# Designing a minibinder against a YolD-like protein

The target is a YolD-like protein from an unclassified Paenibacillus.

Target sequence: MRTAKPWPDEGRLKPNEEDEIKRVIALQLMRPVIEDNRQKLLEHKGVLQRAYRMTLEVFAQRTSEELQRERRRLSNERIHVRQVVPRRGMIVMSYTCRSFPGELELTHQEAEYLREQLIDDYIEFFFGRKS

Starting binder sequence: GLSRSQRRLIRRFSRFLRKNGVSDKEVDAFVKDFKITVRKLRDNLGVKFTDDKFRRFLKFIGRVFLEERGKLDDEMEDLLDDFFDD

Backbone model:
Amino acid sequence: MRTAKPWPDEGRLKPNEEDEIKRVIALQLMRPVIEDNRQKLLEHKGVLQRAYRMTLEVFAQRTSEELQRERRRLSNERIHVRQVVPRRGMIVMSYTCRSFPGELELTHQEAEYLREQLIDDYIEFFFGRKS
Amino acid sequence: GLSRSQRRLIRRFSRFLRKNGVSDKEVDAFVKDFKITVRKLRDNLGVKFTDDKFRRFLKFIGRVFLEERGKLDDEMEDLLDDFFDD
């Protein structure tokens, strides 16, 4: 029986692993924001409706691809996101890390910052390319 | 709001569209809706438009607009690249 804390090295997130979990949270929270905007797009009556729809579709597709990729990276390190719940002023995610349970918290400000960085990356990657 | 550089770019692109056969009515609709689209991306999705990102987005939007109107051939692609310094 281990007399040490249940979370020595194996149960502790490395700094990059914590960042990856926070990125998963941001990606998961991005999805409903994009979907809400896609639904509102149905009411958009402008000459750029198609271009705006294509922009949102690109964002949605990239978000799904990145989320799948990040989940696979975490799974390779035996880290599994279990539940993401909003709380007053916070976003809480439970996970297991190499069989040890844990929780991470993000403020809404932190989550918004990460989401903004994702969008900046999407614009750079998809709209800044030379043809 | 839009920066001085961004407003200038919209004016320059408006002239470009008129020179290439887009009616005054359609150019005015494009500019109006483009500003609305930028506002929605900024307010609802948190997009931060630097001048470079704004330019790239305007190029994309302009391209889709011209394609939808059947005006996006190889010559127009080159003209767009030249206008945006790509």

Nothing here is measured in a lab: every structure and every effect is a computer prediction.

1. Q: What does D33L/L45T/R56K/V64N do to the starting design? A: This variant is predicted to bind much worse. It has no reliable modelled placement, so its contacts cannot explain why. Plausible costs are binder Asp33's hydrogen bonds to target His44 and the backbone of Val47 and Leu48, and the nonpolar packing of binder Leu45 and Val64.

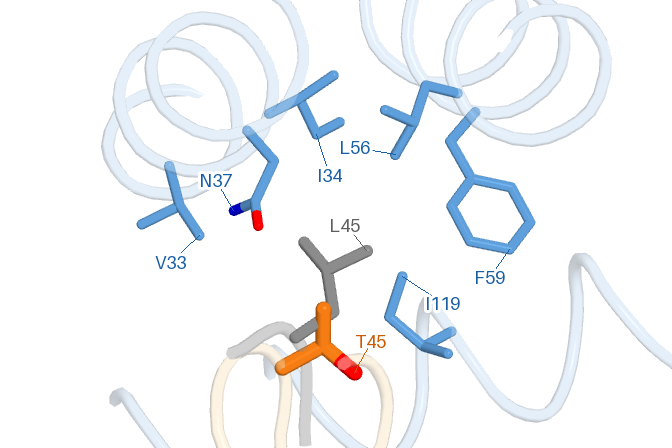
L45T, overlaid on the earlier design's pose, with the old side chain gray, the new one orange, and target residues including Ile34, Asn37 and Phe59 blue. Only one of the repeated predictions is pictured each time, with dashes for its possible hydrogen bonds; the text counts only contacts that most of the models share.

2. Q: How does E68F fare in the binder's third helix? A: Predicted binding is greatly reduced. Binder Glu68 lies against target Arg50, while the variant has no dependable position. An acid probably suits that positive neighbor better than an aromatic ring does.

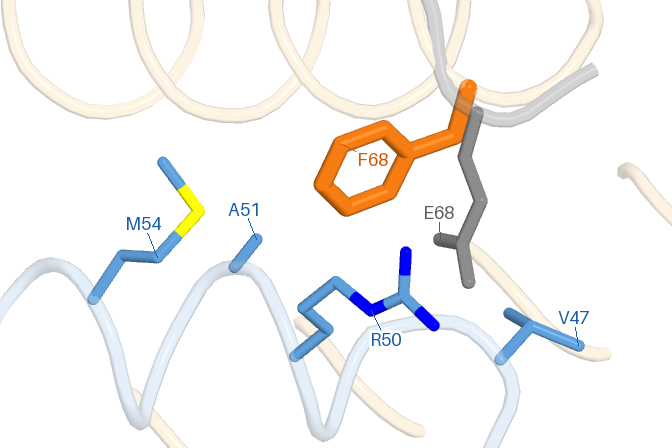
E68F beside target Val47, Arg50, Ala51 and Met54.

3. Q: What about K53V/M76V? A: The pair is predicted to be helpful, and this becomes the best design so far. Binder Val53 keeps the lysine's contact with target Ile123 but gives up its salt bridge to Asp120. Binder position 76 makes no lasting contact either way. Elsewhere, binder Phe60 gains target Ala51 and Phe126, while target Glu124 loses both a repulsion from binder Asp52 and a salt bridge to binder Arg56. The third helix may sit better, though neither mutation can be credited alone.

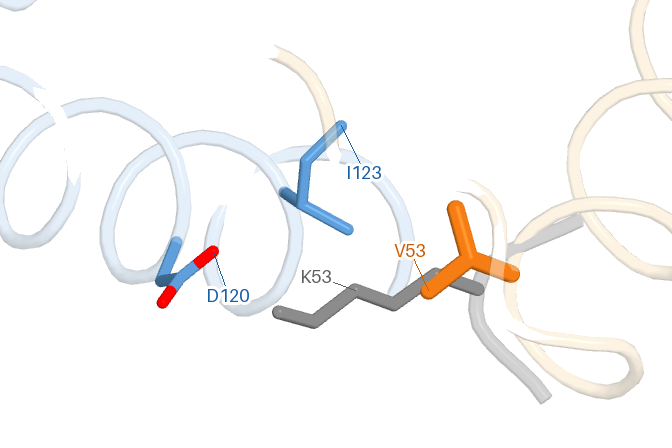
K53V beside target Asp120 and Ile123.

4. Q: What happens with F30W/I36L in the second helix? A: The variant is expected to be a weaker binder. Binder Trp30 keeps the phenylalanine's contact with target Leu48 and adds target Val47, while binder residue 36 still only grazes target His44. These contacts do not explain the decline.

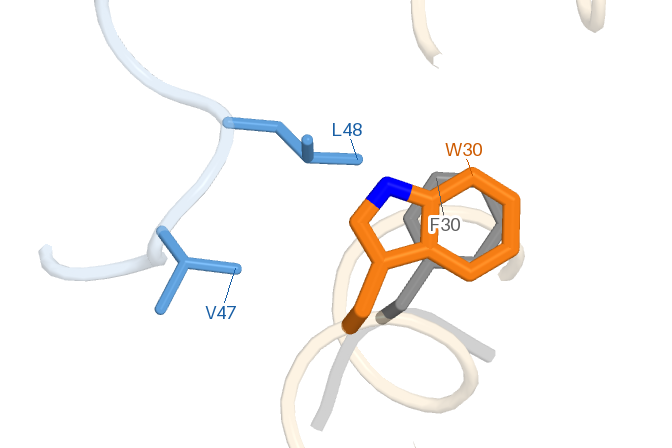
F30W beside target Val47 and Leu48.

5. Q: How does L41V/V47S/R56K/E68D compare? A: It is predicted to bind far worse. Binder position 41 loses target Tyr52 and Thr55, and binder loop position 47 loses target Ile119 and Ile123. Binder Lys56 still meets target Phe127, and binder Asp68 keeps the salt bridge to target Arg50, so lost nonpolar packing seems the likelier cause.

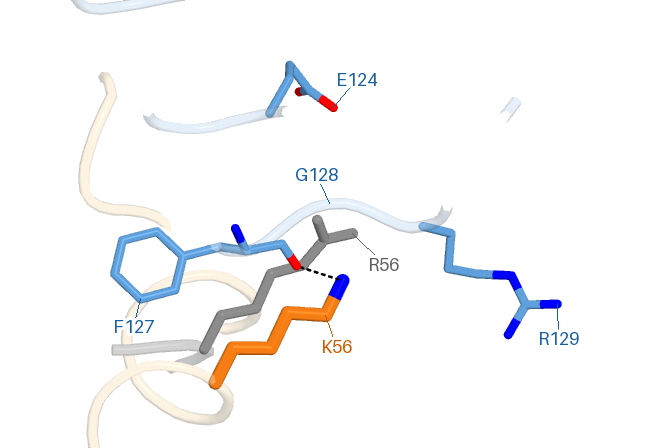
R56K beside target Glu124, Phe127 and Arg129.

6. Q: What is the effect of N44Y/L45Q/R63T/V64M? A: Predicted binding is sharply reduced. Binder Tyr44 loses the hydrogen bond to target Asn37, and binder Gln45 loses the leucine's contact with target Phe59. Binder Met64 retains target Ala51 and Met54, but binder Phe60 loses both, along with target Phe126. Binder position 63 has no stable contact. A polar glutamine in a greasy site may be part of the problem.

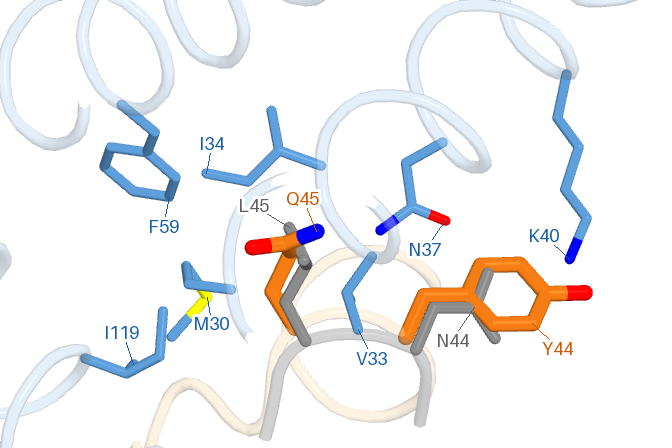
L45Q and N44Y beside target Ile34, Asn37 and Phe59.

7. Q: What does F60D do on its own? A: It is predicted to be very harmful. Binder Phe60 rests against target Ala51, Met54 and Phe126, whereas aspartate only brushes target Phe127. A short, charged side chain probably cannot cover this hydrophobic surface and is costly to shield from water.

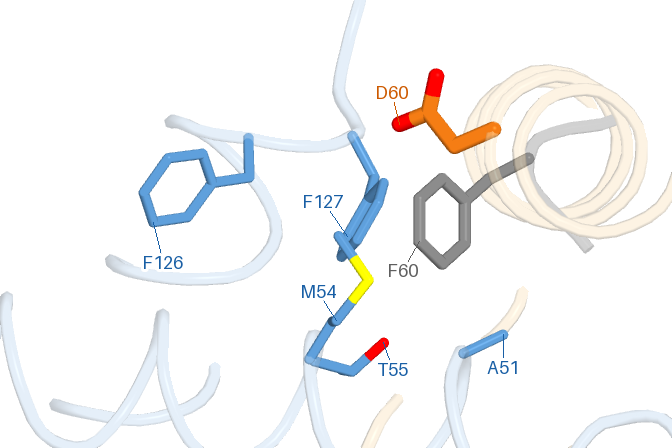
F60D beside target Ala51, Met54, Phe126 and Phe127.

8. Q: How does D33F/T37Y/N44T/E68Y turn out? A: A much weaker binder is expected, with no trustworthy placement to interpret. The mutations replace the binder side chains that hydrogen-bond to target His44 and Asn37 and pair with target Arg50, and they add bulk beside target Tyr52. Any of these could contribute.

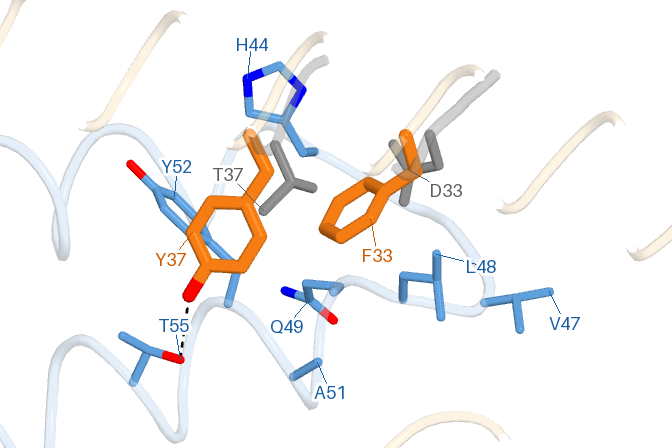
D33F and T37Y beside target His44, Leu48 and Tyr52.

9. Q: What follows from L41I? A: The variant is predicted to bind much worse. Binder Leu41 touches target Tyr52 and Thr55, but isoleucine keeps only Tyr52. Binder Phe60 also loses target Ala51, and binder Glu68 its salt bridge to target Arg50. Like the valine in variant 5, isoleucine branches next to the backbone, which may fit this helical site poorly.

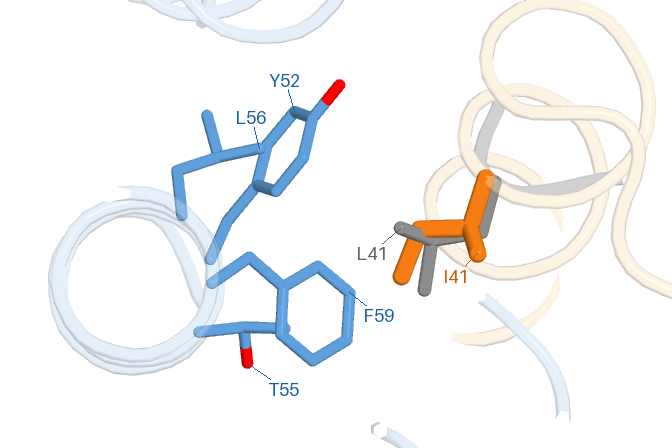
L41I beside target Tyr52, Thr55, Leu56 and Phe59.

10. Q: What about D33N/R56K/F57V/E68R? A: Predicted binding is greatly reduced, and the binder's placement is uncertain. Judging from the old contacts, binder Arg68 would face a like charge in target Arg50, binder Val57 would offer less surface to target Phe127, and binder Asn33 might accept the target's backbone hydrogen bonds less well.

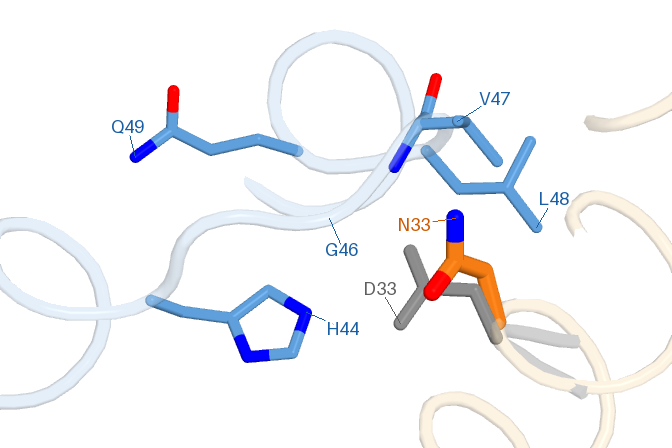
D33N, overlaid on the earlier design's pose, beside target His44, Val47 and Leu48.

11. Q: What follows from I61L? A: This variant is predicted to bind better and becomes the best design so far. Binder Leu61, in the third helix, touches target Leu48 and Ala51 just as isoleucine does. The gains lie elsewhere: binder Asp33, Arg56 and Phe57 now lie against target His44, Arg129 and Thr55, respectively. Leucine's shape may let the helices settle more closely.

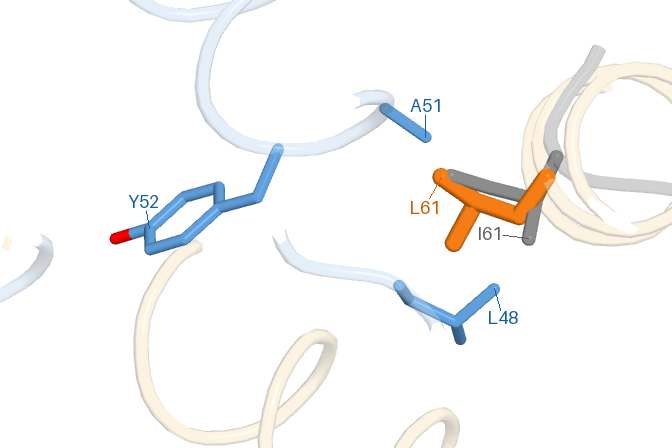
I61L beside target Leu48, Ala51 and Tyr52.

12. Q: How does A29Q/N44K/R56K/E68F fare? A: The set is predicted to be very harmful and gives no reliable arrangement of the complex. E68F, already damaging alone, removes the salt bridge to target Arg50. Changing binder Ala29 and Asn44, which meet target Val47 and Asn37, may add to the cost.

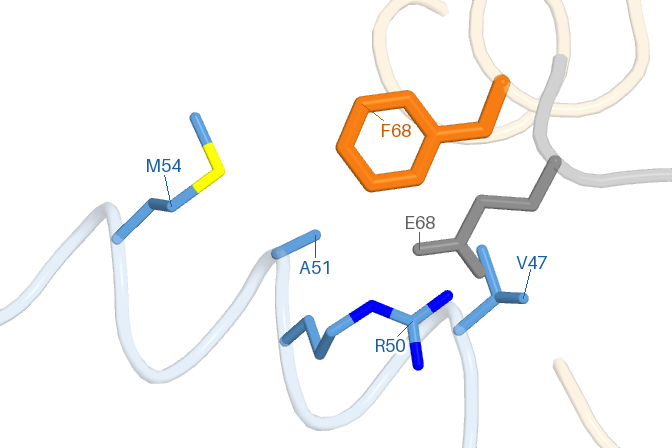
E68F with target Val47, Arg50, Ala51 and Met54.

13. Q: What does F65K/E68Q do? A: It is expected to give a far weaker binder. Binder Phe65 covers target Val47 and Leu48, and binder Glu68 pairs with target Arg50, but their replacements merely skim target Val47. Binder Asp33 also loses its hydrogen bond to target His44. Both hydrophobic cover and charge pairing seem to suffer.

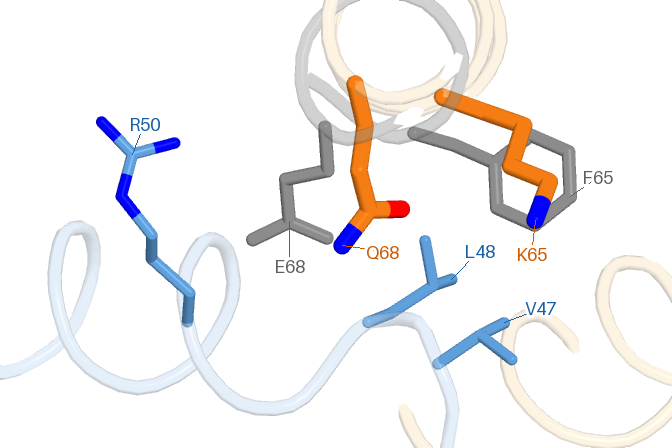
E68Q and F65K beside target Val47, Leu48 and Arg50.

14. Q: What happens with K40L/R56A/F60Y/E67W? A: Predicted binding is much reduced. Binder Leu40 cannot keep the hydrogen bond to target His44, nor binder Trp67 the salt bridge to target Arg50. Binder Tyr60 touches target Phe126 and Phe127 but leaves Ala51 and Met54, and binder Ala56 retains only target Phe127. The lost polar contacts may matter, but no mutation is isolated.

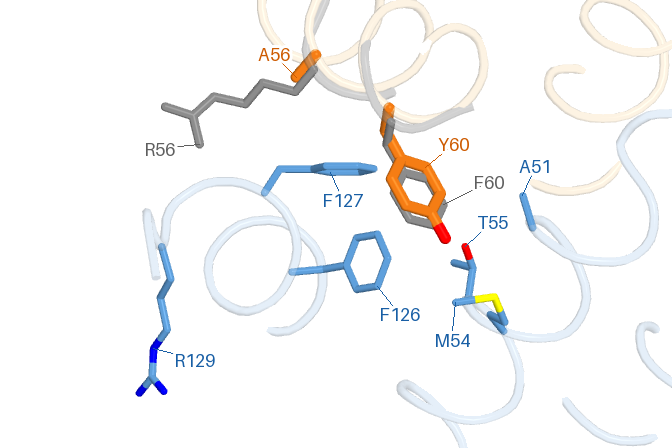
F60Y and R56A beside target Ala51, Met54, Phe126 and Phe127.

15. Q: What happens with N44G/V47I/F60K/L61Y? A: Predicted binding is improved, making this the best design so far. Binder Tyr61 keeps target Leu48 and Ala51, adds Tyr52, and hydrogen-bonds to Thr55 and the Ala51 backbone. Binder Ile47 trades target Ile119 for Phe59 while keeping Ile123. Binder Gly44 bonds to target Asn37 through its own backbone, and binder Lys60 leaves target Ala51 and Met54 to lie along Phe126 and Phe127. Binder Arg56 regains its salt bridge to target Glu124. Tyrosine's ring and hydroxyl plausibly suit this partly polar site, though the mutations arrive together.

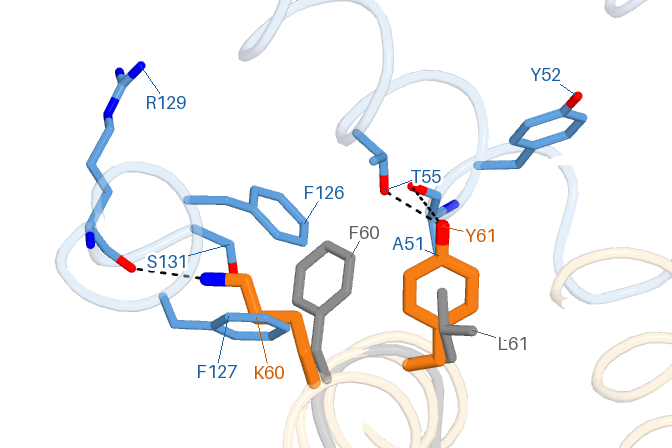
L61Y and F60K beside target Ala51, Tyr52, Thr55, Phe126 and Phe127.

16. Q: How does F30I/D33A/L45M/G46D compare? A: It is predicted to bind far worse. Binder Ala33 loses the hydrogen bonds to the target loop at His44, Val47 and Leu48, and binder Ile30 hardly reaches target Leu48. Binder Met45 adds target Leu56 and binder Asp46 forms a salt bridge with target Arg115, but these gains apparently cannot offset the losses.

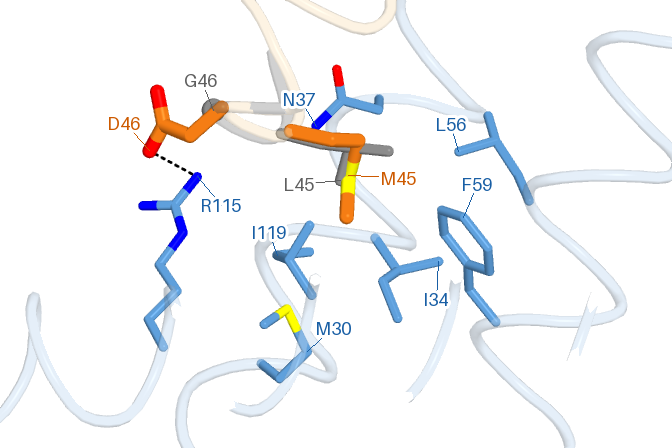
L45M and G46D beside target Ile34, Leu56, Phe59 and Arg115.

17. Q: What does the reversal K60F do? A: Predicted binding is essentially unchanged, and the best design so far keeps Lys60. Phenylalanine holds target Phe126 and Phe127 and adds Ala51 and Met54, while binder Val64 loses target Met54. In this setting, lysine's long carbon chain seems to serve about as well as the ring.

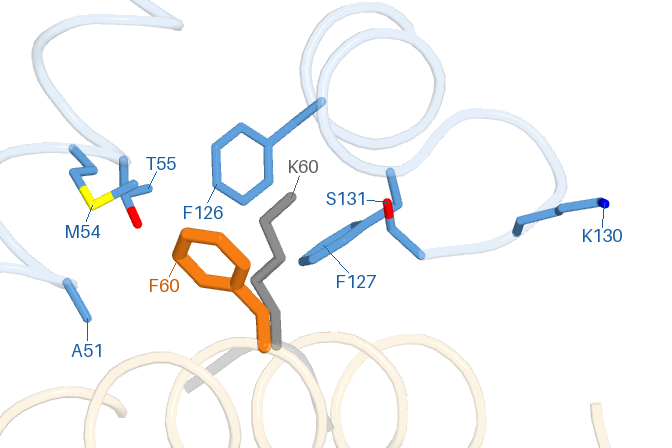
K60F beside target Ala51, Met54, Phe126 and Phe127.

18. Q: What about K48E in the binder's loop? A: It is predicted to be harmless, but brings no gain and is not kept. Binder Lys48 forms a salt bridge with target Glu116, whereas glutamate finds no lasting partner. That bridge probably contributes little.

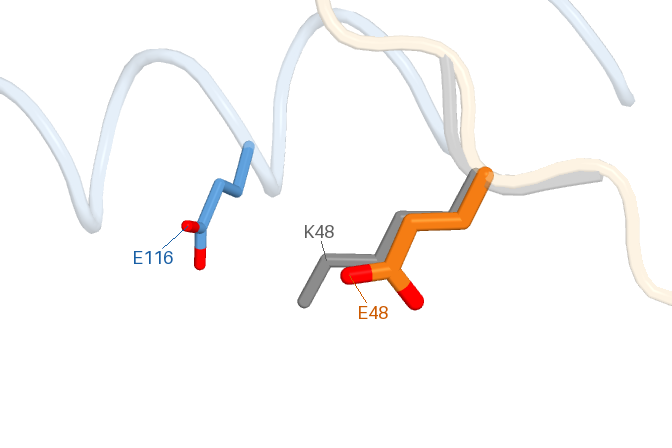
K48E beside target Glu116.

19. Q: How does K35E/T37I/G44N/K60F turn out? A: It is expected to bind about equally well and is not carried forward. Binder Ile37 adds target His44 and Leu48 to the existing Tyr52 contact, binder Asn44 hydrogen-bonds to target Asn37, and binder position 35 makes no lasting contact. Binder Phe60 regains target Ala51 and Met54, while binder Phe57 loses target Thr55. Since undoing the mutations at 44 and 60 makes little difference here, variant 15's gain probably comes from V47I, L61Y or both.

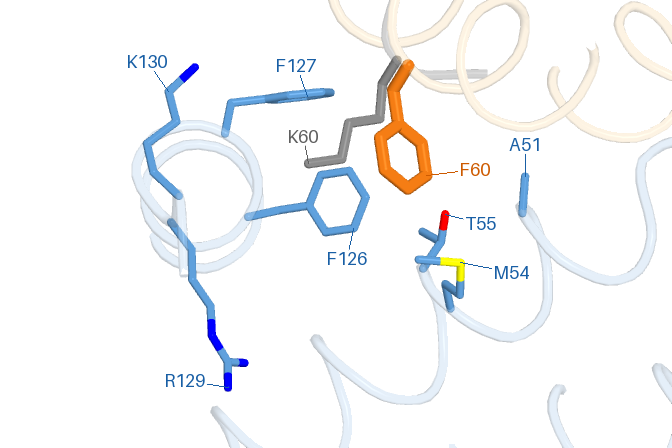
K60F with target Ala51, Met54, Thr55 and Phe126.

The best design overall is variant 15, which carries N44G/V47I/K53V/F60K/I61Y/M76V relative to the start and is predicted to bind much better.

Final binder sequence: GLSRSQRRLIRRFSRFLRKNGVSDKEVDAFVKDFKITVRKLRDGLGIKFTDDVFRRFLKKYGRVFLEERGKLDDEVEDLLDDFFDD

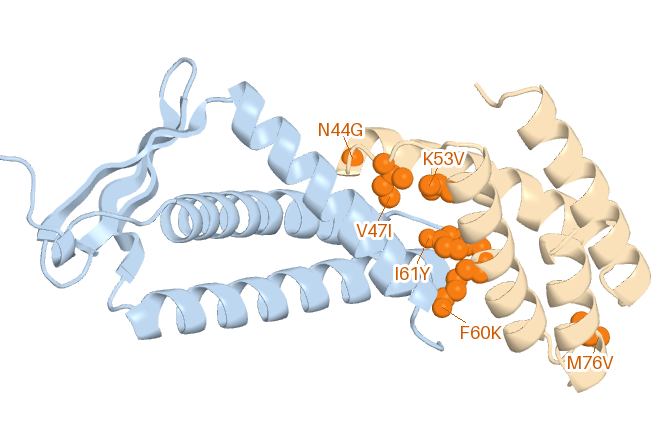
The final complex, with the target pale blue, the binder pale orange, and side chains that differ from the start as orange spheres.

Against this target, the predictions favor a hydrophobic face supported by well-placed acids. Binder Phe30, Phe34 and Phe65 gather around target Leu48, and binder Leu41 meets target Tyr52. Binder Leu45 and Ile47 cover target Phe59, while binder Phe57 meets target Phe126 and Phe127. At binder position 61, leucine is preferred to isoleucine, and the best design uses a tyrosine that both packs and hydrogen-bonds. The acids to keep are binder Glu68, opposite target Arg50, and probably binder Asp33, which holds the target's His44 loop but is only ever changed alongside other residues.

There is latitude too: binder position 60 accepts phenylalanine or lysine, position 44 asparagine or glycine, and position 48 either charge. The predictions argue against aspartate at binder position 60, phenylalanine at 68 and branching near the backbone at 41. Less directly, they also disfavor polar replacements at binder positions 45, 47 and 65.